# Mutating an antibody against a Galdieria rhodanese domain

An arginine, with a second arginine beside it, sits at the start of a helix in the site this antibody Fv addresses. The target is a rhodanese domain-containing protein from Galdieria, and the sequence may cover just one domain. All structures and binding effects here are computed, not measured, and may be mistaken.

Target: MSVEVVPPKEAQKRVQKEGWKFLDVRTTEEYNQGHPSGSRCIPYMIKEGGEMKPNSSFLSEVRKVFQPSDKILISCQSGRRSSMAAKALKEAGYSQVADVDGGFSKWCSEQLDIEK

Starting design: VH: QVQLVQSGGEVKKPGASVKVSCKASGYISPYDEISWVRQAPGQGLEWMGWIIIHYEVTNYEQKFQGRVTMTTDTSTGTAYMELRSLTSDDTAVYYCARMPDWDTIFSVDDNKDVWGQGTTVTVSS VL: DIQLTQSPDSLAVSLGERATINCKSSQSFLYSNILNGYLAWYQQKPGQPPKLLIYWASTRYSGVPDRFSGSGSGTDFTLTISSLQAEDVAVYYCQQHLYRTITFGGGTKVDIK

Here is the predicted structure of the unmutated complex.
Amino acid sequence: MSVEVVPPKEAQKRVQKEGWKFLDVRTTEEYNQGHPSGSRCIPYMIKEGGEMKPNSSFLSEVRKVFQPSDKILISCQSGRRSSMAAKALKEAGYSQVADVDGGFSKWCSEQLDIEK
Amino acid sequence: QVQLVQSGGEVKKPGASVKVSCKASGYISPYDEISWVRQAPGQGLEWMGWIIIHYEVTNYEQKFQGRVTMTTDTSTGTAYMELRSLTSDDTAVYYCARMPDWDTIFSVDDNKDVWGQGTTVTVSS
Amino acid sequence: DIQLTQSPDSLAVSLGERATINCKSSQSFLYSNILNGYLAWYQQKPGQPPKLLIYWASTRYSGVPDRFSGSGSGTDFTLTISSLQAEDVAVYYCQQHLYRTITFGGGTKVDIK
Repeated sequence: MSVEVVPPKEAQKRVQKEGWKFLDVRTTEEYNQGHPSGSRCIPYMIKEGGEMKPNSSFLSEVRKVFQPSDKILISCQSGRRSSMAAKALKEAGYSQVADVDGGFSKWCSEQLDIEK
Repeated sequence: QVQLVQSGGEVKKPGASVKVSCKASGYISPYDEISWVRQAPGQGLEWMGWIIIHYEVTNYEQKFQGRVTMTTDTSTGTAYMELRSLTSDDTAVYYCARMPDWDTIFSVDDNKDVWGQGTTVTVSS
Repeated sequence: DIQLTQSPDSLAVSLGERATINCKSSQSFLYSNILNGYLAWYQQKPGQPPKLLIYWASTRYSGVPDRFSGSGSGTDFTLTISSLQAEDVAVYYCQQHLYRTITFGGGTKVDIK
């Protein structure tokens, strides 16, 4: 089961024009330092005891905010966490999921809209 | 302290494959990544790809797509890099490394820069 | 793909003098204060694996002497050794990790004049 990977400019268009929702799966600390405009934060991994570990509440928190029928863009810092999170969402029945290529790093390098 | 201990040097014929092992002594998180970097004689460092240990999620440099396979054996704490269809241009020292987690913006205080000793692979006709 | 070009290819510096190594990226790292620093510097002494010196463009890794400093932003980055010591004879590499891939510069060999 493959996940579509899209450039940041296409992702921003989908959020602004096509009704896509935007999920940032970075930690809350990373999100608060800057994130794509219009994104919500649900961490896929959390820092515990100096180590990054899976967030066991990830899927339950996603279900509180996103319906399986929603169109969801997923981003992390560079793409490692978002590739894992997108796979998890697809397996959980979220059929319209796309991963933002290069994450927040590429988003910033293309000078797209950010919030703090 | 974590150490990465690699398998010994190898001499191969063109067209063969080589599989280099990299064993961690000490704790390695299941979410850590191991990068493979090679260095031809008198040349610079060339990143080949990384693997996330327990998920076996890989990311290969485009040049090596189709020729390289990176795997792990979690029961022994060992990572492997297999390079196929060898040519003389593949003669190099091959390093495994646990580099800092570059998918985050957190300080690299406790993230270790740990390199194996290197494995010399010589491809000769 | 991000390409890193180092200059010079080699450098000979007298003991105690300043050594300066440049690294130029094909893409700008200049965005926010946090993202500006996805560039690292590595030292490789003869017969040894590389060692991390600097990350985030200017932050020294644990145990690295104060004579090593990194600077720069955007596309242009510099490693400075303020007072070259004999043990600093090595090849120095810049490294980027901005996106999914890692790239090293071509290296700069530093020798004693």

Numbering runs sequentially along each chain, not by an antibody scheme. That arginine is target R80, which starts out in salt bridges with heavy-chain E33 and D101. Each step mutates the reference, the best design so far, and is compared with it.

## Step 1: heavy-chain D103A and light-chain Y38F

With heavy-chain D103A and light-chain Y38F, the design ranks far worse. In the reference, D103 in CDR-H3 hydrogen-bonds to target S78 and R81 and forms a salt bridge with R81, while Y38 in CDR-L1 hydrogen-bonds to target Q77. Both polar groups are removed, and the mutant has no reliable placement on the target. Their effects cannot be separated here.

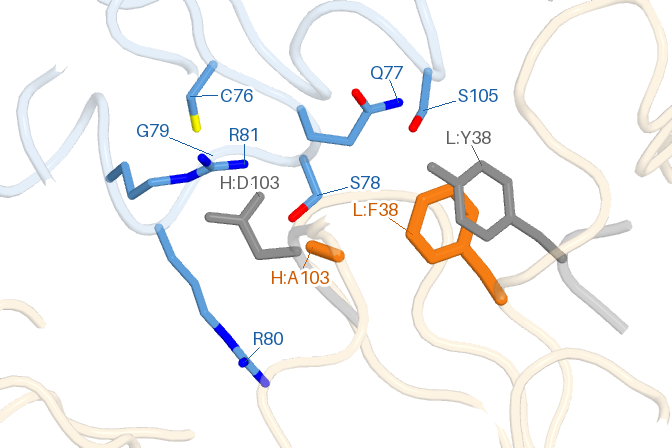
Heavy-chain D103A and light-chain Y38F near target Q77, S78, R80 and R81, with old side chains gray, new ones orange and target residues blue. Only one of the repeated predictions is pictured each time, with dashes for its possible hydrogen bonds; the text counts only contacts that most of the models share.

## Step 2: heavy-chain S29G and light-chain Y99A

Heavy-chain S29G with light-chain Y99A leaves predicted affinity about the same. Position 29 in CDR-H1 makes no lasting contact in either form. Y99 in CDR-L3 lies against target S105, K106 and S109 and hydrogen-bonds to S109, whereas alanine only grazes the surface. Light-chain L98 and R100 gain contacts with target S109 and V5 respectively, which may compensate. The reference stays.

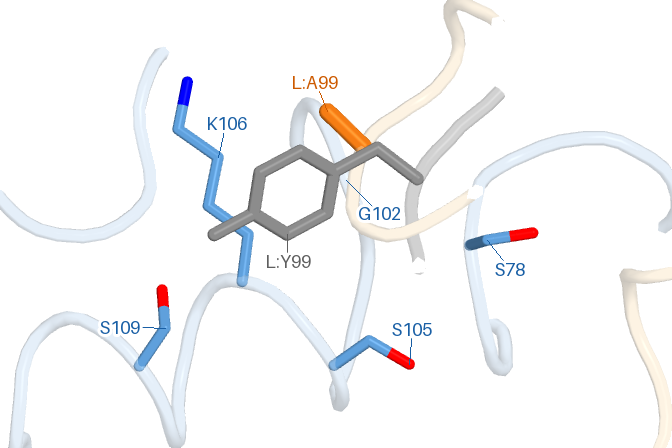
Light-chain Y99A beside target S105, K106 and S109.

## Step 3: light-chain Y31N/L35K

The CDR-L1 pair Y31N/L35K is predicted to bind better. Both original side chains rest on target C108. Afterwards, N31 makes a backbone-to-backbone hydrogen bond with target S109, and K35 has no stable partner. Light-chain N33 gains contact with target F104, while Y38 loses its bond to target Q77. The loop may settle more favorably without the two hydrophobic residues, though neither mutation can be credited alone. Both enter the reference.

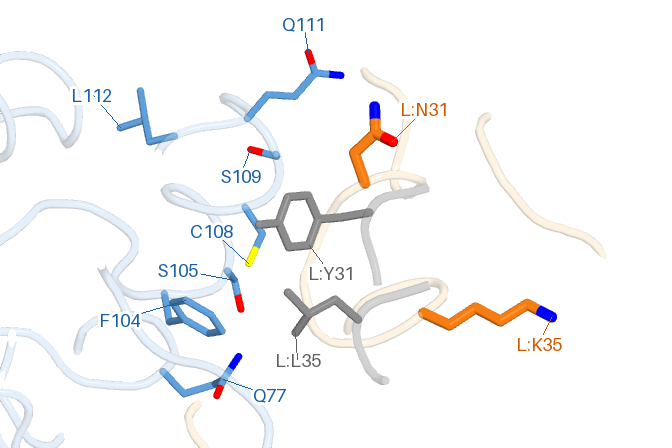
Light-chain Y31N/L35K near target F104, C108 and S109.

## Step 4: heavy-chain Y55F/D103Y

Heavy-chain Y55F/D103Y ranks far worse. Y55 in CDR-H2 lies along target K87, A88 and E91, and D103 hydrogen-bonds to the target backbone from Q77 through R81. The mutant's position is too uncertain to read contacts from. An uncharged, bulky ring probably cannot replace a small carboxylate in this loop, although the lost Y55 hydroxyl may also matter.

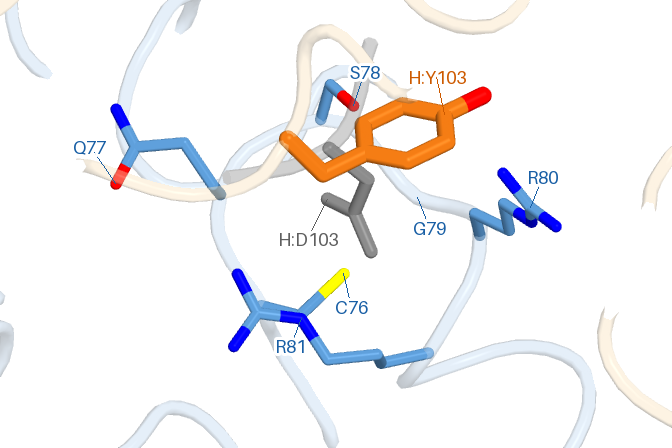
Heavy-chain D103Y at the target segment from C76 to R81.

## Step 5: heavy-chain D101N

Heavy-chain D101N, in CDR-H3, makes the modelled interaction stronger. The salt bridge with target R80 disappears, and the asparagine merely brushes target M52. Around R80, heavy-chain W50 gains packing and light-chain Y99 gains a backbone hydrogen bond, while heavy-chain Y31 loses one. Heavy-chain E33 still pairs with the arginine, so a second acid may be dispensable and the new arrangement more favorable. D101N is carried forward.

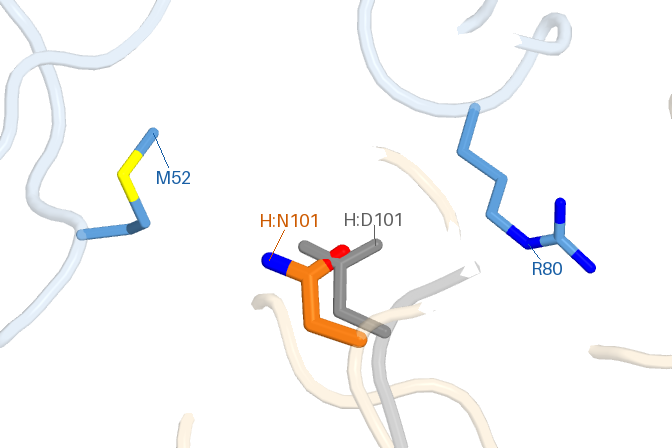
Heavy-chain D101N with target M52 and R80.

## Step 6: heavy-chain Y31F

Heavy-chain Y31F ranks about level with the reference. Phenylalanine covers the same target M45, P54 and M84 as tyrosine, suggesting that this hydrophobic patch has little use for the hydroxyl. Some heavy-chain D103 contacts shift with no net effect, and Y31 stays.

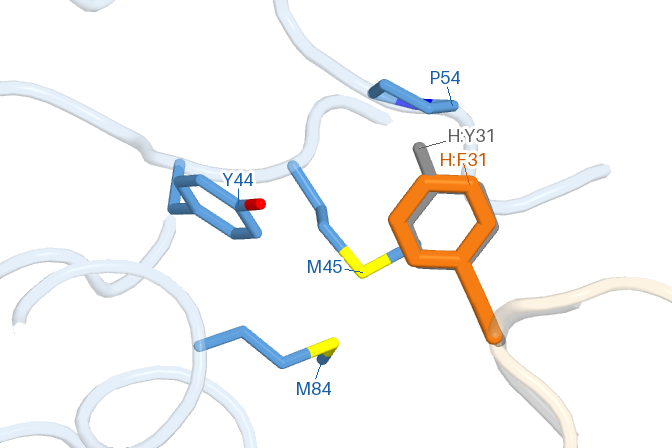
Heavy-chain Y31F against target M45, P54 and M84.

## Step 7: heavy-chain D103N and light-chain Y38N

Predicted affinity decreases with heavy-chain D103N and light-chain Y38N. N103 gives up the aspartate's hydrogen bonds and its salt bridge with target R81, and lies against target M52 instead. Y38 only skims target Q77 and S105, and its replacement makes no consistent contact. Asparagine is close to aspartate in size, so the missing charge is a likely cause, though this pair does not isolate it.

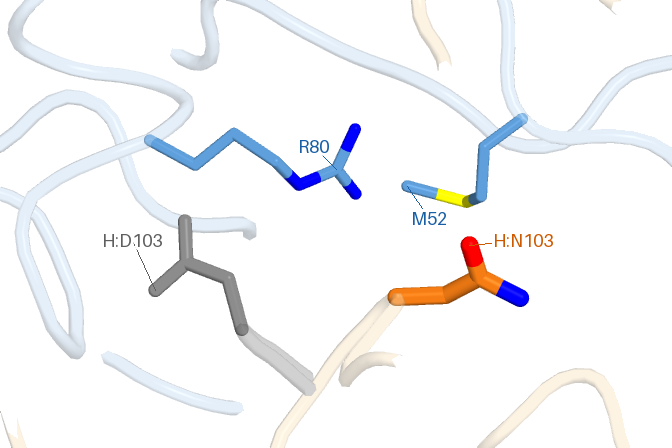
Heavy-chain D103N with target M52 and R80, the old binder overlaid on the new pose.

## Step 8: heavy-chain D103A

On its own, heavy-chain D103A is predicted to bind far worse. Alanine makes only glancing contact with target E30, Q77, S78 and R81, and the hydrogen bonds and salt bridge are gone. This isolates the aspartate's importance. Backbone NH groups at the start of a helix, backed by an arginine, make a natural site for an anion, which would explain why alanine, asparagine and tyrosine all appear in poorer designs.

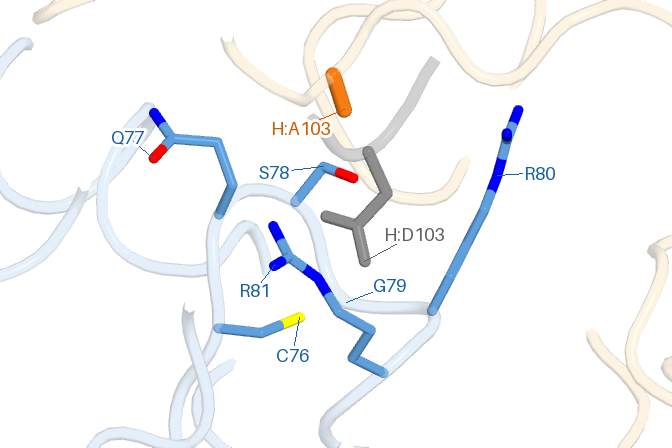
Heavy-chain D103A beside target Q77, S78, R80 and R81.

## Step 9: heavy-chain E33D/V57I

Heavy-chain E33D/V57I is predicted to destabilize the complex. The shorter acid in CDR-H1 keeps its salt bridge with target R80 but no longer lies against it, and heavy-chain W50 and I52 lose their R80 packing too. In CDR-H2, I57 touches the same target S83, M84 and K87 as valine. A looser fit around the arginine is a plausible cause, but either mutation could produce it.

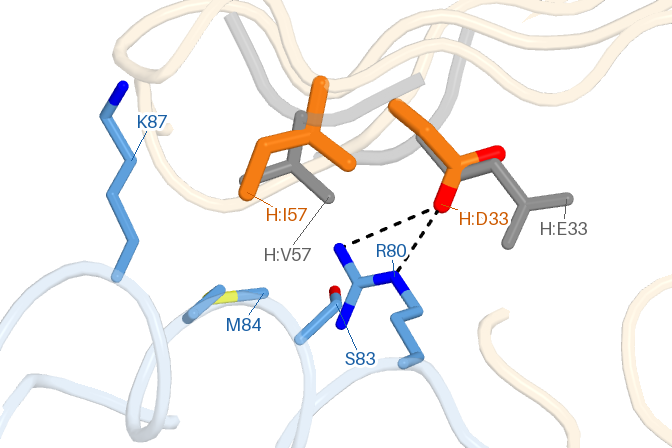
Heavy-chain E33D/V57I with target R80, S83, M84 and K87.

## Step 10: light-chain Y99G

Predicted affinity increases with light-chain Y99G. Glycine drops the tyrosine's contacts with target G102, S105, K106 and S109 but keeps the backbone hydrogen bond to target R80. Light-chain Y38 and L98 now both reach target S105. The backbone seems to be the useful part of this residue, and glycine may let its neighbors settle closer. Y99G joins the reference.

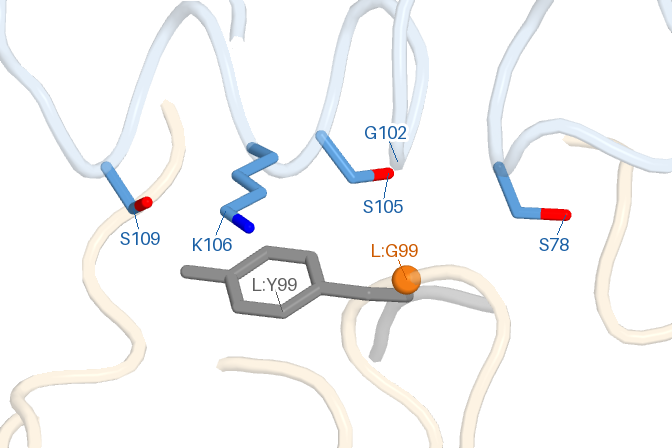
Light-chain Y99G near target G102, S105, K106 and S109.

## Step 11: light-chain S32T

The modelled interaction is essentially unchanged by light-chain S32T. This CDR-L1 position sits at the rim, trading a faint contact with target C108 for one with I114, so the added methyl has little to act on. Serine stays.

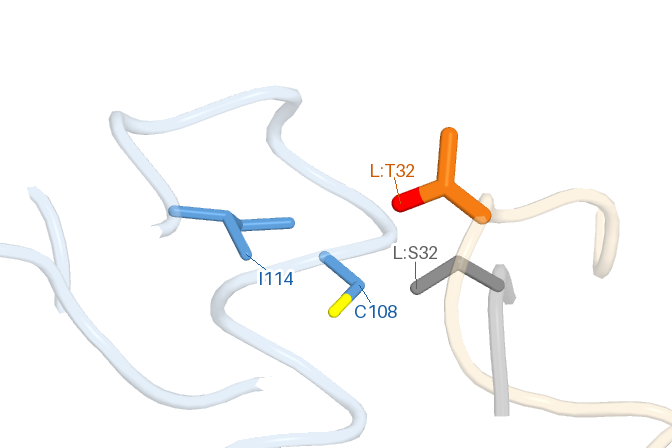
Light-chain S32T near target C108 and I114.

## Step 12: heavy-chain Y31L

Heavy-chain Y31L weakens the modelled interaction. Leucine keeps target M45 and M84 but exchanges P54 for M52. Nearby, heavy-chain H54 loses its hydrogen bond to target Y44 and its contact with M84. Since phenylalanine is tolerated, the patch appears to prefer a flat aromatic ring, a common partner for proline and methionine.

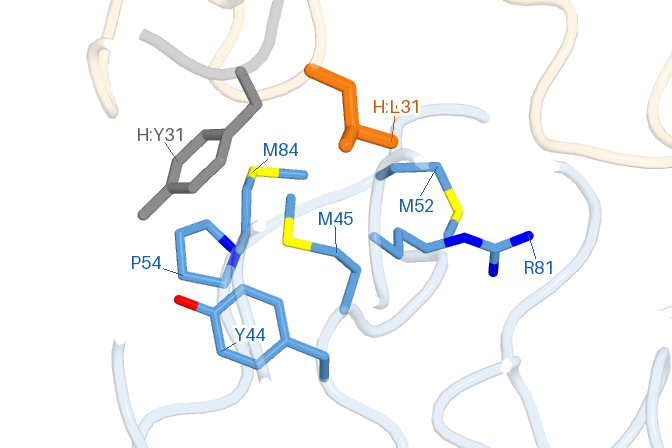
Heavy-chain Y31L among target M45, M52, P54 and M84.

## Step 13: light-chain S28T/G99Q

The light-chain pair S28T/G99Q ranks far worse. Position 28 in CDR-L1 hardly reaches target S109 in either form. Q99 leans on target K106 and lacks glycine's backbone bond to target R80, while heavy-chain H54 again loses its hold on target Y44 and M84. Position 99 is the likelier cause, but it is not changed alone.

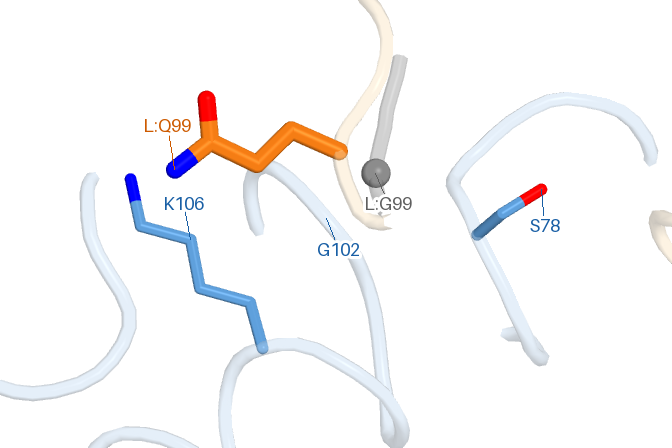
Light-chain G99Q near target S78, G102 and K106.

## Step 14: light-chain N33G/G99D

Light-chain N33G/G99D is predicted to bind far worse. D99 gains a salt bridge with target K106 but loses the backbone bond to target R80, and G33 gives up the asparagine's contact with target F104. Both losses may contribute. Size alone cannot explain position 99, since tyrosine also makes that backbone bond; a polar side chain engaging the lysine may draw the loop out of place.

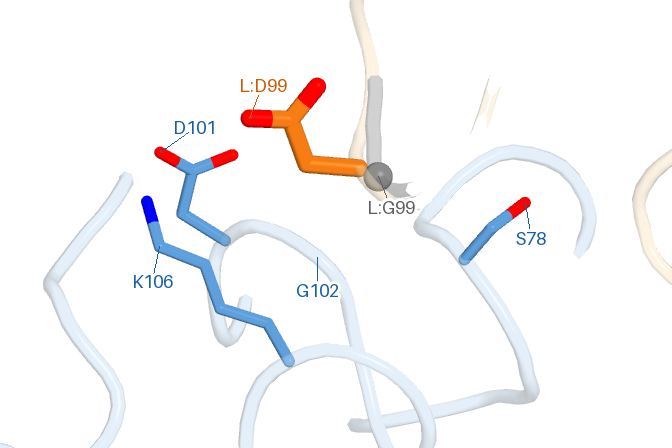
Light-chain G99D near target S78, D101, G102 and K106.

## Step 15: heavy-chain Y31G and light-chain S28D

Heavy-chain Y31G with light-chain S28D ranks worse. Glycine leaves only a trace of contact with target M45 where the ring covered M45, P54 and M84, although heavy-chain P30 now reaches target P54. Light-chain D28 loses what was only a marginal contact with target S109. The missing ring is the more likely cause, in line with Y31L.

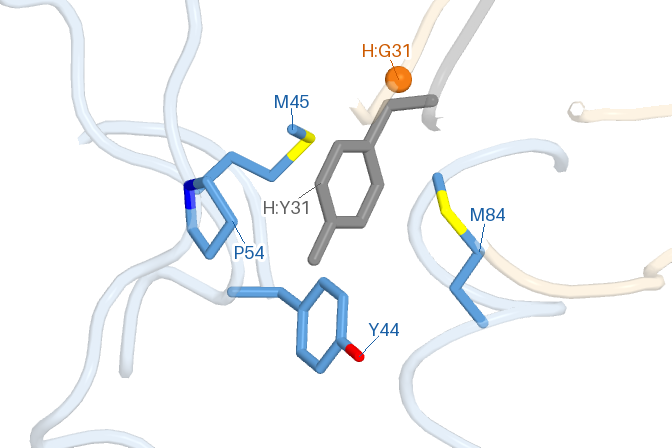
Heavy-chain Y31G near target M45, P54 and M84.

## The final design

The best design is the reference from step 10, carrying heavy-chain D101N and light-chain Y31N/L35K/Y99G. It ranks far better than the start, and its interface is predicted with confidence.

Final design: VH: QVQLVQSGGEVKKPGASVKVSCKASGYISPYDEISWVRQAPGQGLEWMGWIIIHYEVTNYEQKFQGRVTMTTDTSTGTAYMELRSLTSDDTAVYYCARMPNWDTIFSVDDNKDVWGQGTTVTVSS VL: DIQLTQSPDSLAVSLGERATINCKSSQSFLNSNIKNGYLAWYQQKPGQPPKLLIYWASTRYSGVPDRFSGSGSGTDFTLTISSLQAEDVAVYYCQQHLGRTITFGGGTKVDIK

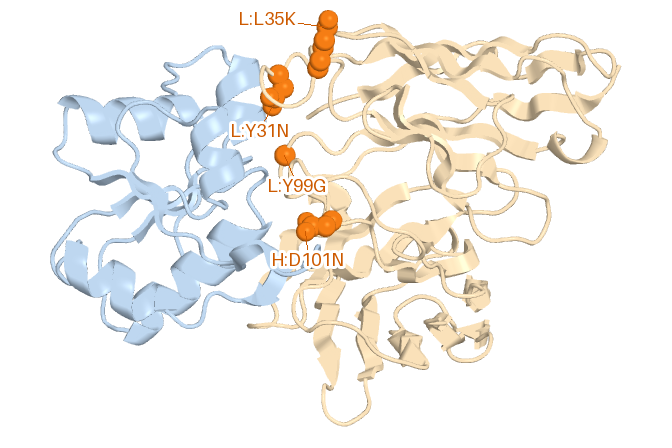
The final complex, with the target pale blue, the binder pale orange and side chains that differ from the start as orange spheres.

## What this target wants from a binder

The predictions favor, above all, an aspartate at heavy-chain 103, held by the target's Q77–R81 loop and paired with R81. Around target R80 they favor heavy-chain E33 as the salt-bridge partner, W50 and I52 for packing, and neutral asparagine over aspartate at heavy-chain 101. The target's M45/P54/M84 patch suits tyrosine or phenylalanine at heavy-chain 31.

In the light chain, they favor glycine at 99, with its backbone bonded to target R80, and the N31/K35 pair over the original hydrophobic residues.

Other modelled contacts are untested individually. Heavy-chain H54, Y55 and V57 line the target helix bearing M84, heavy-chain I105 and F106 cover target E30, and light-chain R100 forms salt bridges with target D99 and D101.

The predictions argue against replacing heavy-chain D103, removing the ring at heavy-chain 31, or combining heavy-chain E33D/V57I. Glutamine and aspartate at light-chain 99 also look risky, though each is tried only in a pair. A new salt bridge to target K106 is no assurance of higher predicted affinity when contacts with R80 and F104 are lost along the way.